Interviewer: The binder covers a mostly helical, heavily charged surface, with an adjoining loop, on a DUF1311 domain-containing protein from Ignavibacteriota.

The target sequence is MKIHHNLTLFFLTISVLLGCKASSKVEDQKTTTTTQGREQTTGTLLQTIPTIQSSRSSEELLREADTFALTQKDMNFMESAETVRVEEEMNRMIQQIQTEYAHDTAFINAMADAQGEWLAFRDAHLLSRYPPGTYYGSIEPMCVSIEKRILTRQRIEQLRGWTEGIEEGDVCTGSAKFKPME

The starting minibinder is MSEEEREVREEAEELIEYYEELEEELEEVEEDEEIPEDIRQNAADIKEALKLRIKVLREAPSDALRRMRLLNFGGMEIGEEAEDLIERYRRLR

How do they meet?

Designer: The binder's second helix runs along target Glu82, Arg85, Glu89 and Arg92, reaching the loop around Leu70. Its third helix meets target Met75 and Ile146, and its fourth faces Arg153 and Arg160. All structures and binding changes here are computed, not measured.

Interviewer: Would Arg88Tyr make the binder better?

Designer: Probably not; the prediction is worse. Arg88, on the fourth helix, forms a salt bridge with target Glu164, though it lies against the like-charged Arg160. Neutral tyrosine cannot keep that bridge, which may matter, but the variant has no reliable placement to inspect.

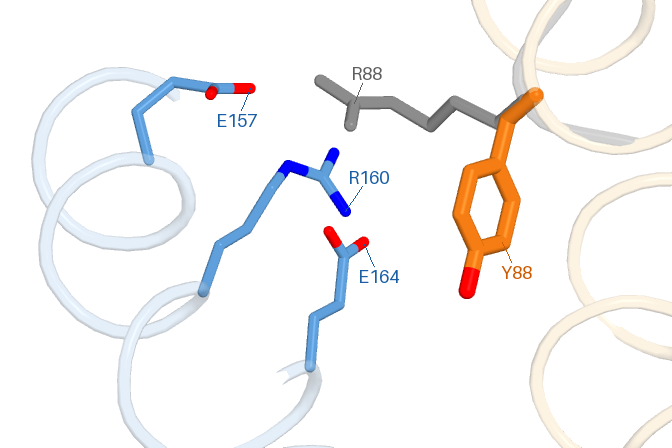
Arg88Tyr laid onto the earlier pose near target Glu157, Arg160 and Glu164, with the old side chain gray, the new one orange and target residues blue. The close-ups each come from a single predicted structure, whose polar contacts are dashed; the description keeps to bonds found in a majority of the models.

Interviewer: Should I prioritize Ile46Glu when choosing which binders to make?

Designer: No, predicted binding falls. Ile46, on the second helix, only grazes target Arg85. Glutamate might seem a natural partner for arginine, yet the model finds no dependable arrangement, so the contacts leave this loss unexplained.

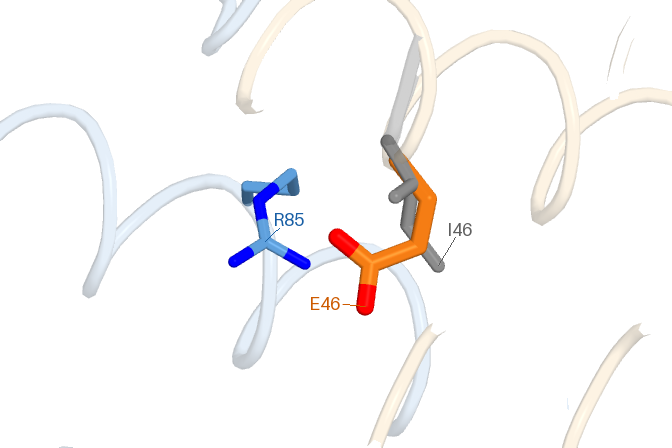
Ile46Glu laid onto the earlier pose beside target Arg85.

Interviewer: Would Met76Arg bind any differently from the running best?

Designer: Essentially no differently, in the prediction. Met76, in a binder loop, brushes target Arg153. Arginine puts a like charge there, and the binder shifts, bringing its Glu81 near target Glu89. Both pairings seem tolerated, but the starting design stays.

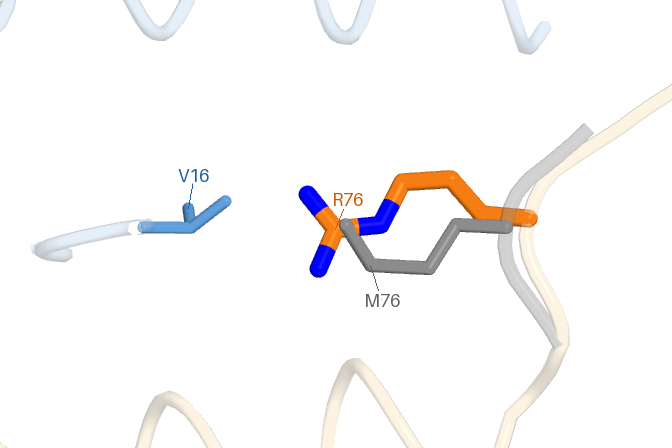
Met76Arg, with the old binder laid onto the new pose and target Val16 drawn.

Interviewer: Would Arg53Gly/Leu71Asp improve the binder?

Designer: Probably not; it looks worse in the model, with no trustworthy pose. Glycine removes the second helix's salt bridge to target Glu82. On the third helix, aspartate puts an acid where leucine rested against target Glu79 and Ile146. Either could be responsible.

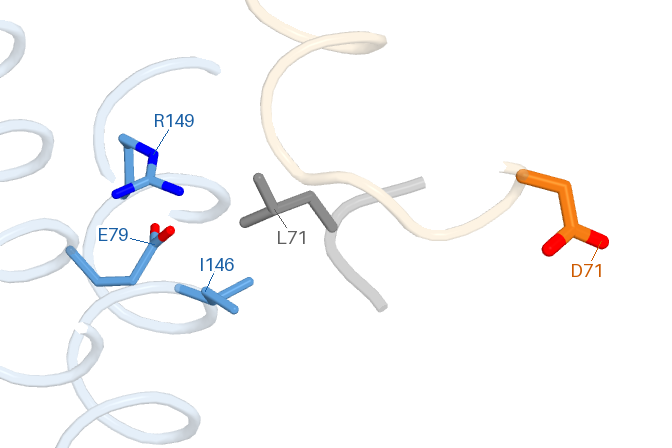
Leu71Asp laid onto the earlier pose near target Glu79, Ile146 and Arg149.

Interviewer: Does Gln41Lys deserve priority?

Designer: Not particularly; predicted binding is about unchanged. Gln41, on the second helix, lies against target Arg92. Lysine keeps that contact in a shifted pose despite its like charge, perhaps because a flexible chain can point its tip away. The substitution is not kept.

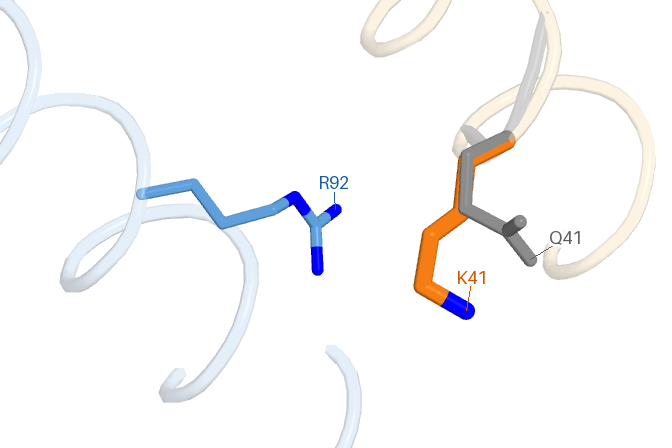
Gln41Lys beside target Arg92, with the old binder laid onto the new pose.

Interviewer: Would Leu52Val/Glu81Met change how the binder holds the target?

Designer: Yes, it is expected to bind more weakly. Leu52, on the second helix, nestles against target Ala65 and Met78, which shorter valine may struggle to reach. Methionine gives up the fourth helix's salt bridges to target Arg85 and Arg153. The pose is uncertain, and the effects cannot be separated.

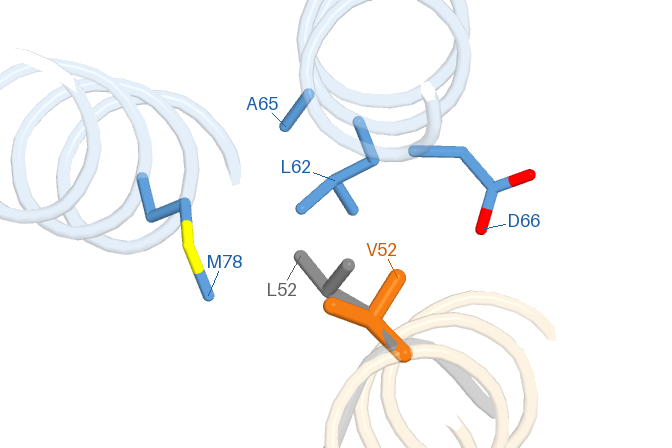
Leu52Val laid onto the earlier pose among target Leu62, Ala65, Asp66 and Met78.

Interviewer: Would Asn42Glu/Ala49Asp make a better binder?

Designer: Probably not; it is predicted to be worse, and its placement is unresolved. On the second helix, Asn42 touches target Glu89 and hydrogen-bonds to Arg92, while Ala49 skims Leu62, Glu82 and Arg85. Each substitution would bring an acid near a target glutamate, so repulsion is plausible.

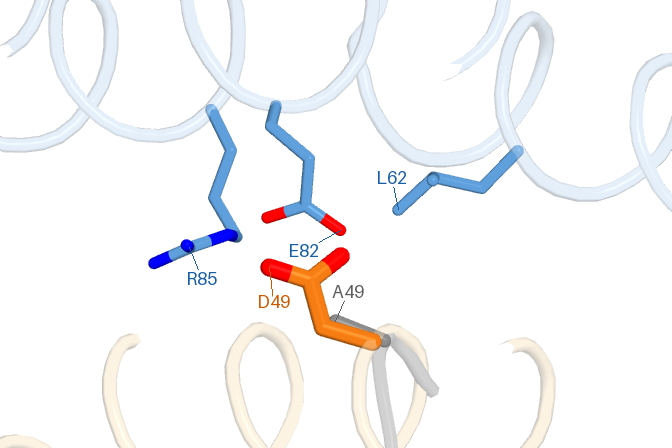
Ala49Asp laid onto the earlier pose near target Leu62, Glu82 and Arg85.

Interviewer: Should I prioritize Asp45Lys/Glu81Phe?

Designer: No, computed binding drops. Asp45, on the second helix, lies against target Arg85 and pairs with Arg92, despite nearby Glu88. Lysine reverses that charge, and phenylalanine cannot make Glu81's salt bridges. Losing both acids may explain the result, though no convincing complex emerges.

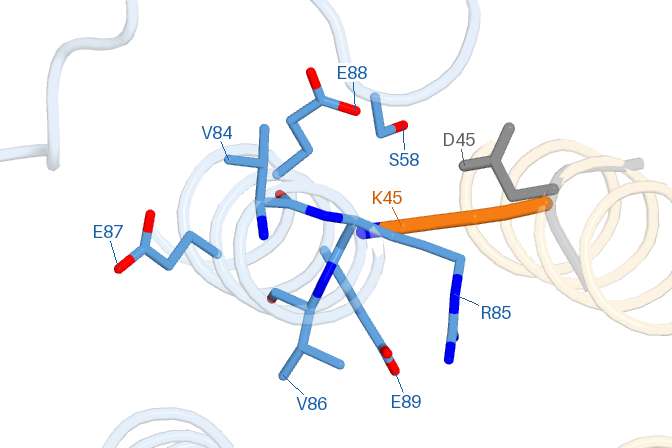
Asp45Lys laid onto the earlier pose near target Arg85, Glu88 and Glu89.

Interviewer: Would Ile46Leu/Ala49Ser bind differently from the running best?

Designer: Yes, far more strongly in the prediction, and it becomes the running best. The pose shifts, with Leu46 just brushing target Arg85 as isoleucine did. Ser49 turns alanine's slight contacts into hydrogen bonds with target Glu82 and Arg85. A small hydroxyl that both donates and accepts suits those opposite charges, although the trial isolates neither substitution.

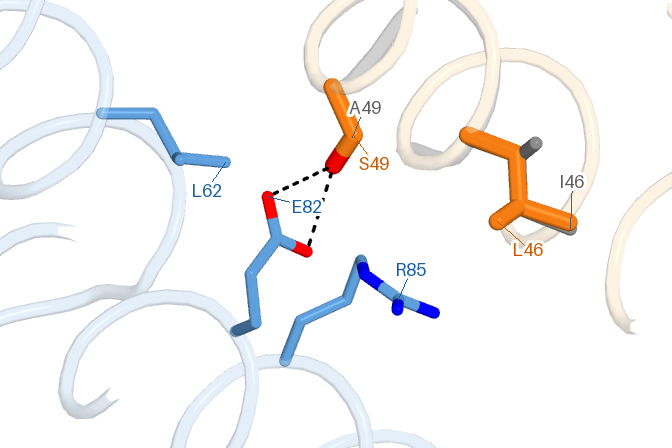
Ile46Leu/Ala49Ser with target Leu62, Glu82 and Arg85.

Interviewer: Would Glu59Asn make that design better?

Designer: Probably, yes; the prediction improves, and it is carried forward. Glu59, late in the second helix, has no consistent partner, whereas asparagine lightly touches target Thr67 and Phe68. The binder shifts: Leu52 trades target Ala65 for Leu62, Leu71 trades Ile146 for Ile139, Val56 gains Thr67, and Lys55 loses its hydrogen bond to Asp66's backbone. A shorter, neutral side chain may let the helix settle against the target loop.

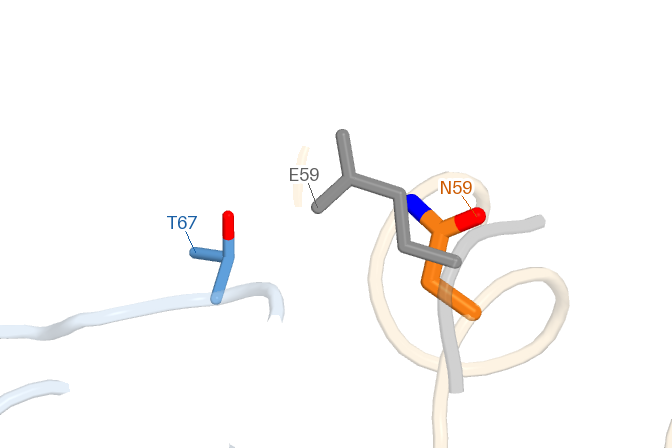
Glu59Asn beside target Thr67.

Interviewer: Should Asn42Arg/Met68Ile be a priority?

Designer: No, predicted binding falls sharply. Asn42 now hydrogen-bonds to target Glu89 and Arg92. Arginine forms a salt bridge with Glu89, but loses the Arg92 bond and approaches target Arg160, while binder Glu81 loses its bridge to Arg85. On the third helix, isoleucine drops methionine's contact with target Met75. The new bridge apparently cannot offset all this.

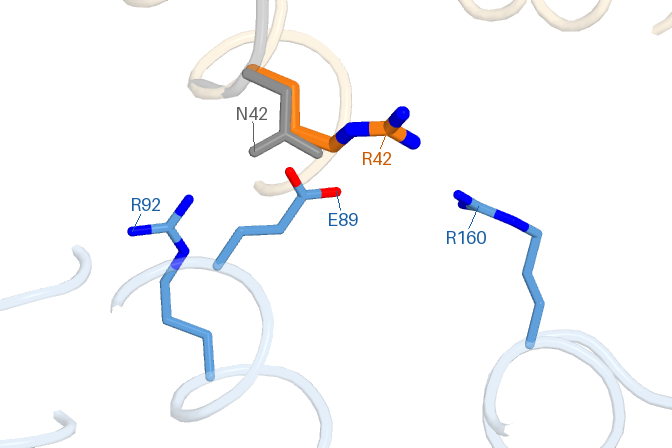
Asn42Arg among target Glu89, Arg92 and Arg160.

Interviewer: Would Asn42Asp alter binding?

Designer: Yes, it weakens in the model. Aspartate gains a salt bridge to target Arg92 but presses a negative charge against Glu89. With the glutamate and arginine variants, this suggests the position favors a neutral amide that can bond to both neighbors.

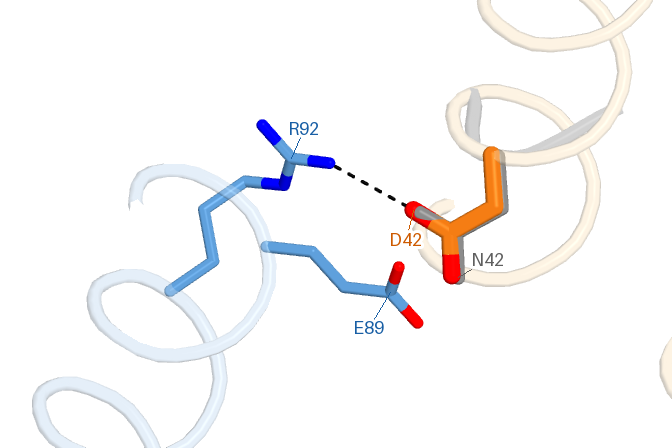
Asn42Asp with target Glu89 and Arg92.

Interviewer: Would Met68Ile/Glu81Trp be an improvement?

Designer: Probably not; it looks unchanged in the prediction, so the running best stays. Ile68 again loses target Met75. Trp81 gives up the salt bridges but hydrogen-bonds to target Glu89 and spreads across Arg153, Ile156, Glu157 and Arg160. The pose shifts, moving binder Leu71 from target Ile139 to Leu70 and Met75. Broad ring contact may compensate for the losses. The result also hints that Arg42 drove the earlier sharp fall, though tryptophan could be masking a cost of Ile68.

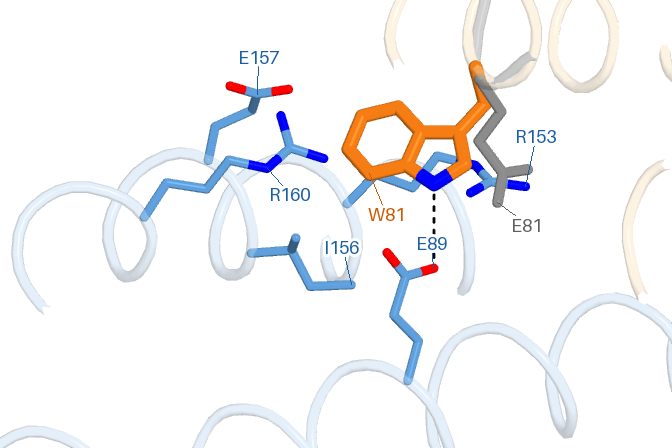
Glu81Trp near target Glu89, Arg153, Ile156, Glu157 and Arg160, with the old binder laid onto the new pose.

Interviewer: Should I prioritize Asp38Asn?

Designer: Yes, predicted binding rises, making this the running best. Asp38, early in the second helix, forms a salt bridge with target Arg92. Asparagine instead rests against that residue and hydrogen-bonds to its backbone, while binder Arg88 gains a bridge to target Glu157. Binder Asp45 already pairs with Arg92, so an amide may add more than another acid.

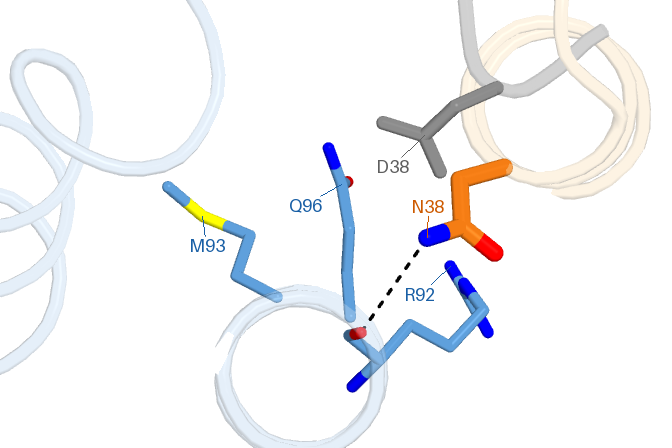
Asp38Asn near target Arg92, Met93 and Gln96.

Interviewer: Would Asp45Met/Val56Asn bind differently from the running best?

Designer: Yes, it is predicted to bind far more weakly. Met45 touches target Ser58, Glu59 and Arg85 but gives up the bridge to Arg92. Val56, on the second helix, contacts target Thr67, Leu70 and Met78; polar asparagine keeps only Leu70. The binder shifts, Asn38 lets go of target Arg92, and Leu52 loses Leu62. Either substitution could be loosening the helix.

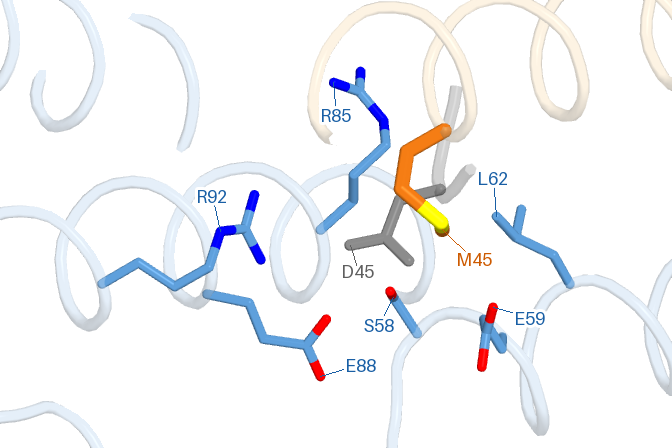
Asp45Met near target Ser58, Glu59, Leu62, Arg85, Glu88 and Arg92.

Interviewer: Which design comes out best overall?

Designer: The one carrying Asp38Asn/Ile46Leu/Ala49Ser/Glu59Asn. It is predicted to bind far better than the start, with a confidently modelled interface.

Its sequence is MSEEEREVREEAEELIEYYEELEEELEEVEEDEEIPENIRQNAADLKESLKLRIKVLRNAPSDALRRMRLLNFGGMEIGEEAEDLIERYRRLR

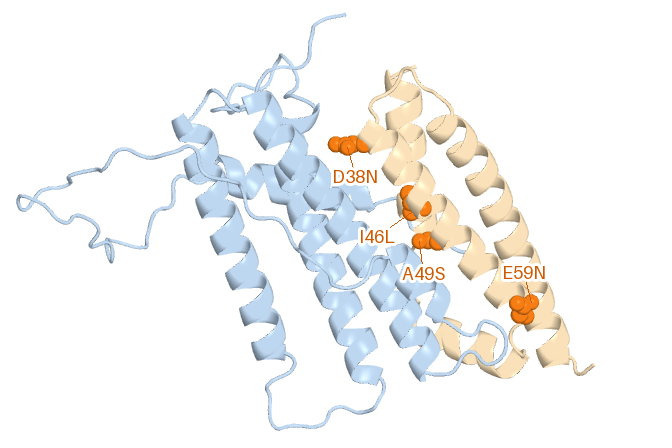
The whole final complex, with the target pale blue, the binder pale orange and side chains that differ from the start as orange spheres.

Interviewer: What does this target want from a binder?

Designer: The predictions favor small, neutral hydrogen-bonding side chains along the second helix. In the final model, Asn38 and Asn42 bond to target Arg92, Ser49 to Glu82, and Asn59 to Thr67. Nonpolar residues complete the fit: Leu46 against target Arg85, Leu52 and Val56 over the patch formed by Leu62, Leu70 and Met78, and Leu71 against Ile139 and Met142.

They also favor keeping binder Arg88, paired with target Glu157 and Glu164, and, less certainly, Asp45 with Arg92 and Arg53 with Glu79. Binder position 81 suits glutamate and may accept tryptophan.

They disfavor charge at binder position 42 and glutamate at 46. On the weaker evidence of paired substitutions, they also disfavor aspartate at 49, shortening Leu52, and polar residues at 56 or 71. Where the target's acids and bases sit side by side, a charge that attracts one can repel the other, and a neutral polar group is often the better predicted fit.